# Reading the interface of a minibinder for DNA-deoxyinosine glycosylase

Target, DNA-deoxyinosine glycosylase from a Bacillota bacterium: MNAQENAPVRCEHTLPPIYDENSKVLILGSFPSPRSRKEGMYYAHPQNRFWKALAAALGEKEPVSAQQRREFALKKGIALYDVAESCDIKGAADSTLKNVRPADLSVFKACKIRKVFVTGKTAAKLYKKFFGEGAVTLPSPSPANCAVPLQKLVESYREIAEYLDV

Starting minibinder, 68 residues: MKLEDYLQFIPEKSQKDLKEEFENMSDEEFEELAKKYEEVIKNGTPENKKETMGIVAVFLQVKEKRQQ

The site is made largely of target loops. Binder helix 2 lies along target R35, H45 and K90. Helix 3 meets target S95, A144, C146 and A147, while helix 4 rests against target Q47, P143 and C146. All structures and binding effects here are computed predictions, not experimental findings.

Each candidate is built on the current lead, the best design so far, and compared with it. Target residues are always marked as such; all others belong to the binder.

## 1. E47->Y

What happens to binding of the target when the binder carries E47->Y?

Prediction: Binding probably deteriorates, so the starting design stays the lead.

From a binder loop, E47 hydrogen-bonds to the backbone of target L150 and Q151. With tyrosine, the binder cannot be placed reliably. A carboxylate is a good partner for backbone NH groups, and a bulky, neutral ring may be unable to take over that role.

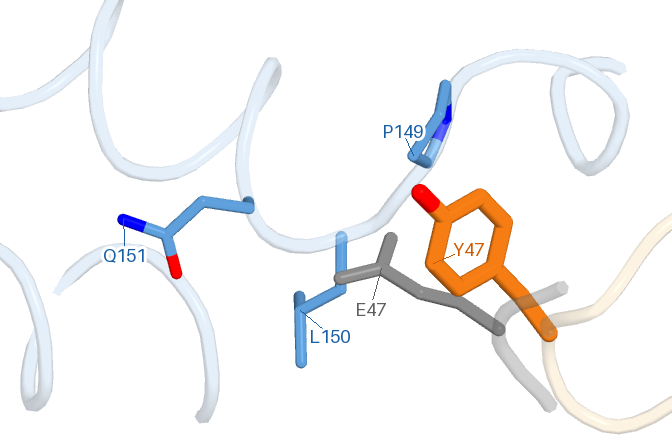
E47->Y beside target P149, L150 and Q151, with the old side chain gray, the new one orange and target residues blue. Only one of the repeated predictions is pictured each time, with dashes for its possible hydrogen bonds; the text goes by what most predictions agree on, which may be fewer bonds.

## 2. S14->D/S26->P

Hypothetically, would S14->D/S26->P make this binder worse at binding the target or better?

Prediction: Better, as modelled. Both substitutions are carried forward.

In helix 2, S14 only grazes target H45, P46 and Q47. Aspartate forms a salt bridge with target R35, makes a backbone hydrogen bond to target H45 and settles against target H45 and P46. In the following loop, proline replaces a faint contact with target S95 by packing against target T96. The new charge pair is a plausible cause, but the two effects cannot be separated.

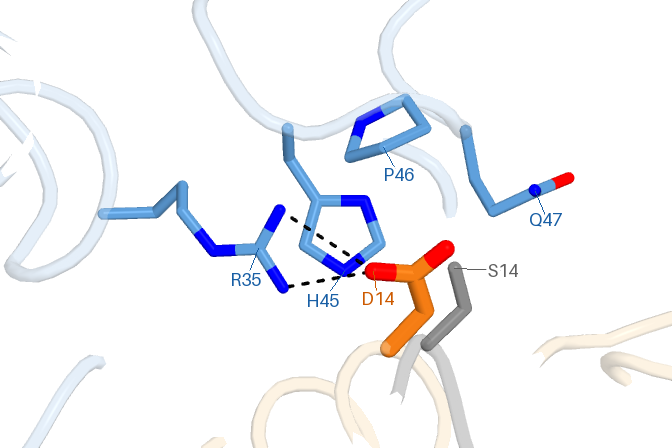
S14->D with target R35, H45, P46 and Q47.

## 3. D14->E

Does the D14->E variant still hold onto the target as well as before?

Prediction: No, it is expected to hold on far less well. D14 stays.

Glutamate keeps the charge and adds one methylene, yet the complex no longer has a dependable arrangement. Aspartate's fit against target R35, H45 and P46 apparently depends on length as well as charge.

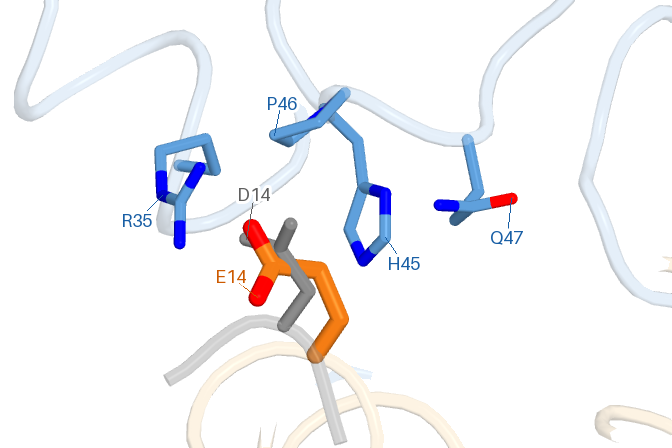
D14->E with target R35, H45, P46 and Q47.

## 4. E20->D

Can E20->D be regarded as beneficial for engagement of the target?

Prediction: Yes, a benefit is predicted, and D20 joins the current lead.

E20, in helix 2, rests against target G91. Aspartate keeps that contact and adds a hydrogen bond to the backbone of target A92, while K13 comes against target R35. The shorter side chain probably places its carboxylate at a better distance from the target loop.

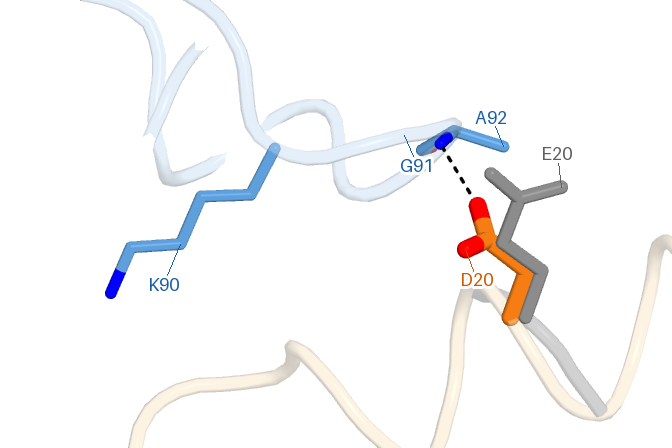
E20->D beside target K90, G91 and A92.

## 5. E51->D

Does E51->D confer improved recognition of the target?

Prediction: Yes, computed recognition improves greatly. D51 is adopted.

In helix 4, E51 merely brushes target P46 and Q47, whereas aspartate sits against target Q47. Elsewhere, D17 gains packing with target R35 and K13 loses it. A compact polar group may fit better beside the glutamine, although these modest changes do not fully explain so large a gain.

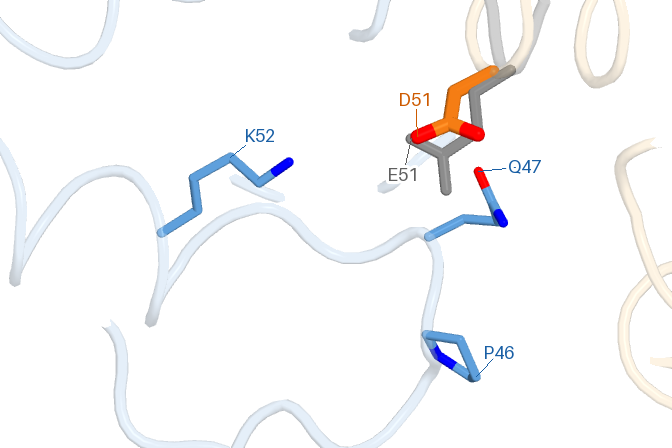
E51->D near target P46, Q47 and K52.

## 6. D17->E

What happens to binding when the binder carries D17->E?

Prediction: Binding probably deteriorates. The current lead keeps D17.

Either acid at this helix 2 position forms a salt bridge with target R35 and lies against target R35 and H45. However, D14 loses its backbone hydrogen bond to target H45, and K13 returns to target R35. The longer chain may preserve its own contacts at a neighbour's expense.

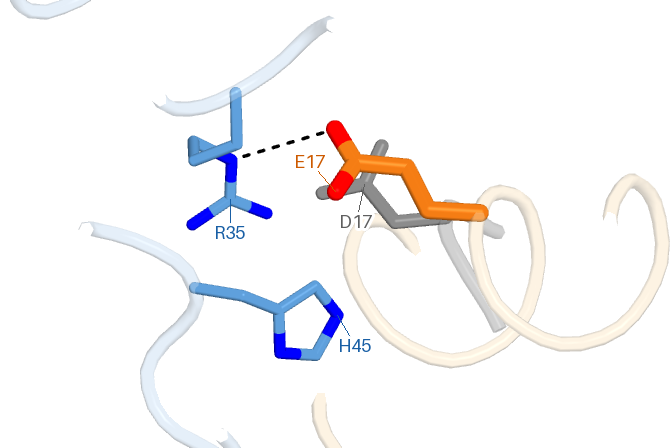
D17->E with target R35 and H45.

## 7. I41->V

Hypothetically, would I41->V make binding worse or better?

Prediction: Neither; modelled binding is about the same, and I41 remains.

Neither side chain at this helix 3 position keeps contact with the target, which may be why removing a methyl group matters little. D17 loses its packing against target R35 without evident cost.

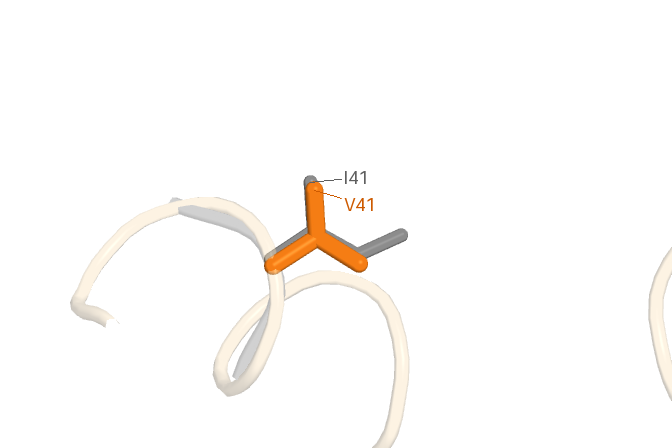
I41->V, with no target residue near enough to draw.

## 8. D17->S

Does the D17->S variant hold onto the target as well as the current lead?

Prediction: No, its predicted hold is much weaker. Serine is not kept.

The salt bridge to target R35 disappears, and serine scarcely reaches target H45. Losses spread along helix 2: D14 gives up its backbone hydrogen bond to target H45, E21 leaves target A92, and N24 leaves target K90. A new contact between E47 and target P149 does not compensate. Together with candidate 6, this suggests that position 17 needs both aspartate's charge and its reach.

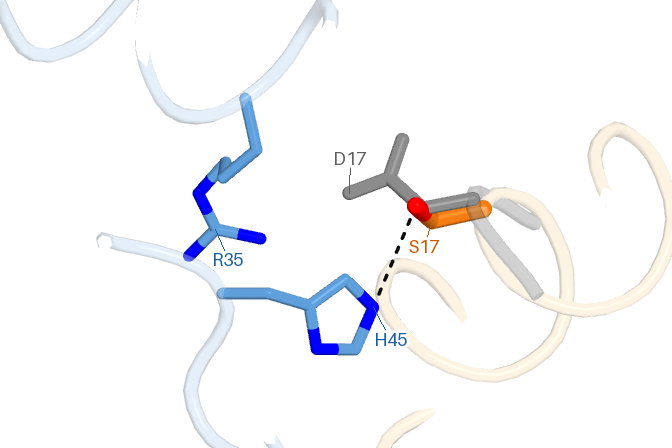
D17->S with target R35 and H45.

## 9. N48->V/D51->Y

Can N48->V/D51->Y be regarded as beneficial for engagement of the target?

Prediction: No, it is computed to be strongly detrimental. Neither substitution is retained.

Loop residue N48 lightly touches target K52 and L150, while valine has no lasting contact. Y51 still meets target Q47, but the binder shifts. D14 trades its salt bridge and backbone hydrogen bond for a different hydrogen bond to target H45. I10 leaves target Q47, and D17 and L18 reach target A92 and A144, respectively. The large ring may force this movement, though valine could contribute.

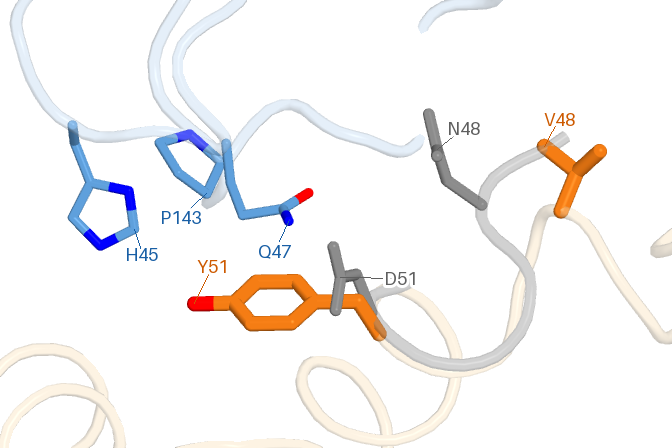
N48->V/D51->Y with target H45, Q47 and P143, the old binder laid onto the new pose.

## 10. E38->A

Does E38->A confer improved recognition of the target?

Prediction: No; modelled recognition is essentially unaffected. The current lead is unchanged.

Neither glutamate nor alanine at this helix 3 position engages the target consistently, so this charge seems dispensable at the interface.

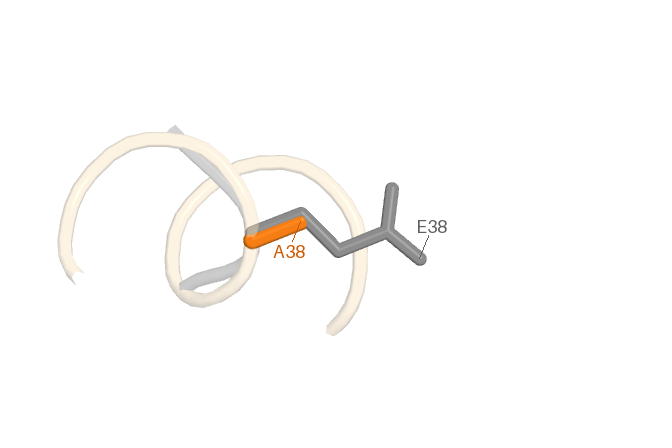
E38->A, with no target residue within drawing distance.

## 11. P11->A

What happens to binding when the binder carries P11->A?

Prediction: Binding probably improves, and A11 enters the current lead.

This loop position has no stable contact with the target before or after, so contacts do not explain the gain. Removing proline's backbone restraint might help the loop between I10 and helix 2 settle.

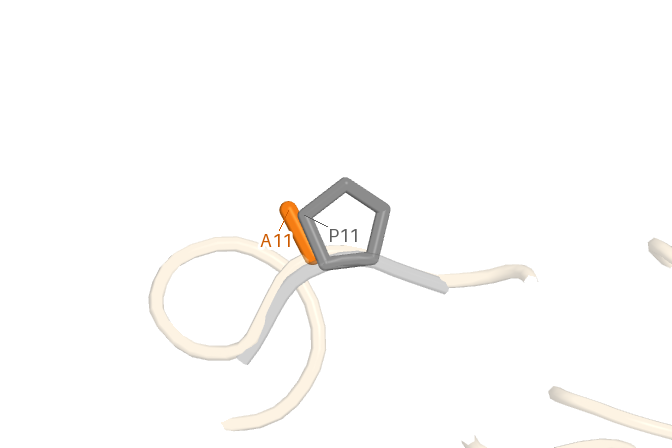
P11->A, with no target residue close enough to show.

## 12. D14->N/N24->W

Hypothetically, would D14->N/N24->W make binding worse or better?

Prediction: Much worse, as modelled. The pair is set aside.

Asparagine keeps the backbone hydrogen bond to target H45 but offers target R35 only a hydrogen bond in place of a salt bridge. Further along helix 2, tryptophan keeps N24's contact with target K90 and spreads onto target N6, A93 and T96.

New contacts also form with target A92, S142 and A144, but D17 loses its salt bridge, I10 leaves target Q47 and L18 leaves target H45. The added contacts apparently cannot replace those around target R35 and H45, though neither substitution can be blamed alone.

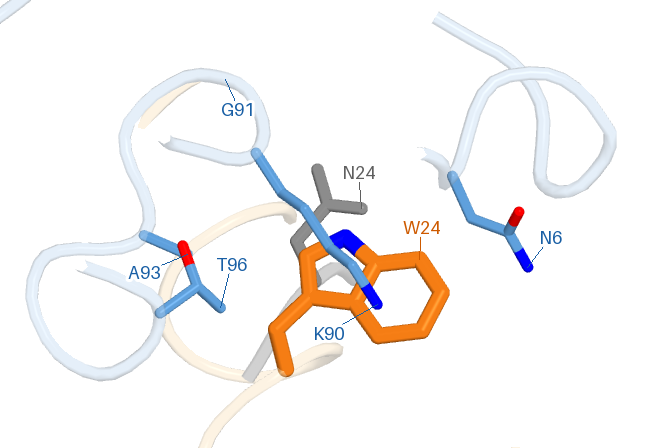
N24->W among target N6, K90, G91, A93 and T96.

## 13. L18->N

Does the L18->N variant still hold onto the target as well as before?

Prediction: No, a far weaker hold is expected. L18 stays.

From helix 2, leucine spans target H45 and P143, which lie in separate loops. With asparagine, the binder's placement becomes uncertain. A smaller, polar amide is probably a poor replacement for a nonpolar surface against these two rings.

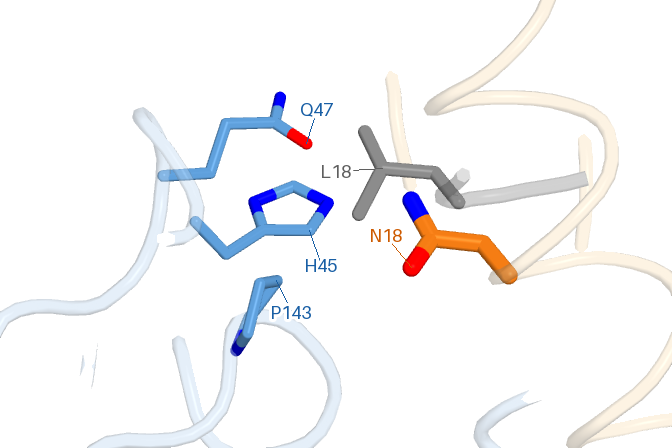
L18->N with target H45, Q47 and P143.

## 14. D14->T

Can D14->T be regarded as beneficial for engagement of the target?

Prediction: No, it is predicted to be highly detrimental. D14 is retained.

Threonine preserves only the backbone hydrogen bond to target H45. I10, L18 and F22 lose their packing against target Q47, H45 and A144, respectively, and K36 comes near the like charge of target K121. The variants at position 14 together suggest that a short, negatively charged side chain fits best.

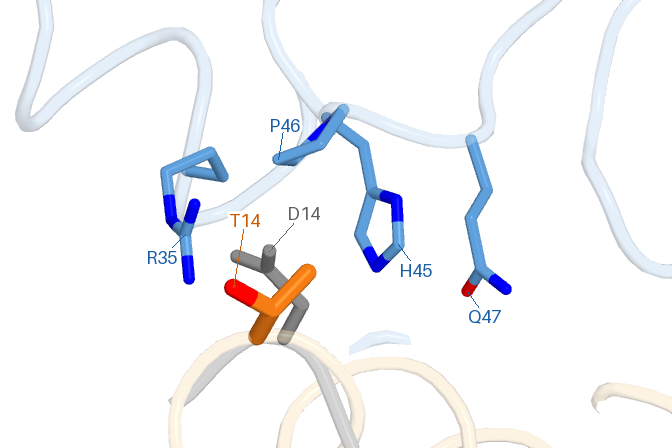
D14->T with target R35, H45, P46 and Q47.

## 15. D17->W/E47->I

Does D17->W/E47->I confer improved recognition of the target?

Prediction: No, computed recognition worsens sharply. Both acids stay.

Hydrophobic side chains replace the groups that pair with target R35 and with the backbone of target L150 and Q151. No trustworthy placement emerges, so the new contacts are unknown. Earlier single substitutions suggest that either loss could hurt.

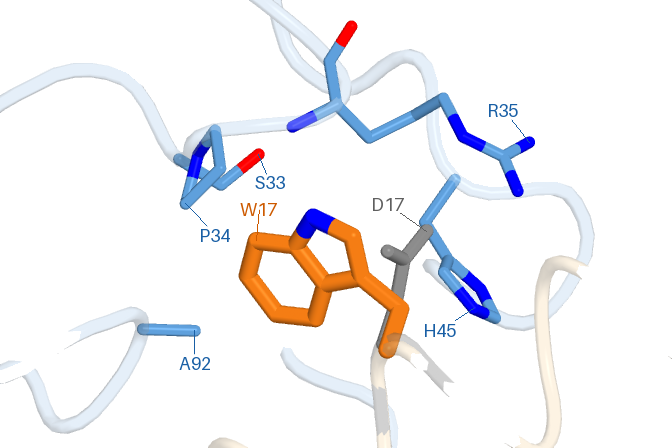
D17->W with target S33, P34, R35, H45 and A92, the variant laid onto the earlier design's pose.

## 16. E21->A

What happens to binding when the binder carries E21->A?

Prediction: Binding probably deteriorates severely, so E21 remains.

E21, in helix 2, lies against target A92, whereas alanine only skims target A92 and A93. Glutamate's length may supply useful packing, but that small loss does not account for the size of the decline.

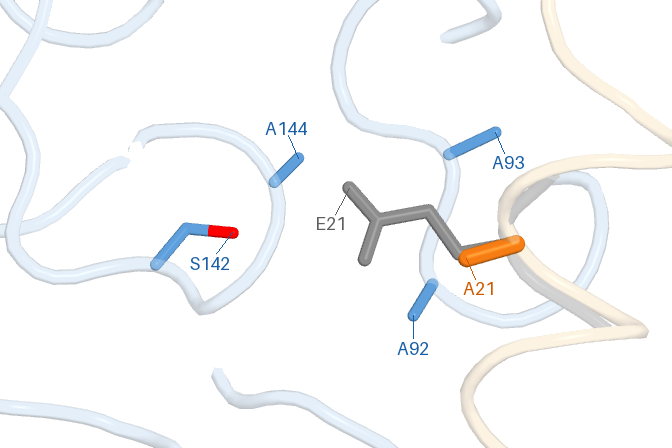
E21->A near target A92, A93, S142 and A144.

## 17. I10->Q

Hypothetically, would I10->Q make binding worse or better?

Prediction: Far worse binding is expected. The current lead keeps I10.

Isoleucine in this loop leans on target Q47. Glutamine instead makes glancing contact with target R35, K38 and E39. D17 loses its salt bridge, L18 leaves target H45, and D20 loses its hydrogen bond to target A92. Meanwhile D17 reaches target A92, and N24 reaches target A93 and T96. The branched nonpolar side chain may help keep helix 2 aligned on the site.

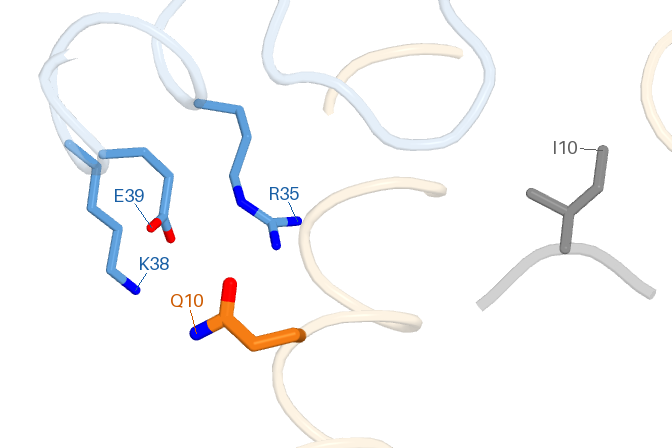
I10->Q with target R35, K38 and E39, the old binder laid onto the new pose.

## What the predictions favor

The best design overall is candidate 11: MKLEDYLQFIAEKDQKDLKDEFENMPDEEFEELAKKYEEVIKNGTPENKKDTMGIVAVFLQVKEKRQQ

It carries P11->A/S14->D/E20->D/S26->P/E51->D. Its interface is modelled with confidence, and it is predicted to bind far better than the starting design.

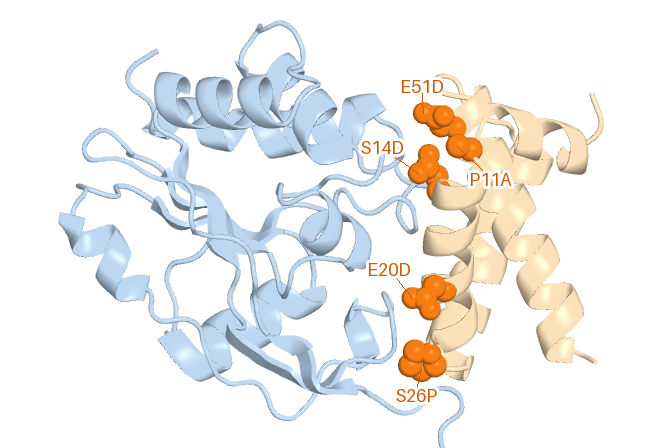
The whole final complex, with the target pale blue, the binder pale orange and side chains that differ from the start as orange spheres.

The predictions favor short acids at the polar contacts. D14 and D17 pair with target R35, D20 hydrogen-bonds to the backbone of target A92, and D51 hydrogen-bonds to target Q47 in the final complex. Aspartate outperforms glutamate at all four positions. Glutamate is worth keeping at 21, beside target A92, and at 47, against the backbone of target L150 and Q151.

They also favor nonpolar side chains at I10 and L18, against target Q47, H45 and P143. F22, L33, Y37, V40, T52 and I55 cover the target loop from P143 to A147, although none is tested by substitution. Alanine is preferred to proline at 11, while the separate value of P26 is unknown.

The changes to avoid, according to these predictions, are lengthening or neutralizing the acids at 14 and 17, putting polar amides at 10 or 18, trimming E21 to alanine, and replacing interface acids with bulky side chains.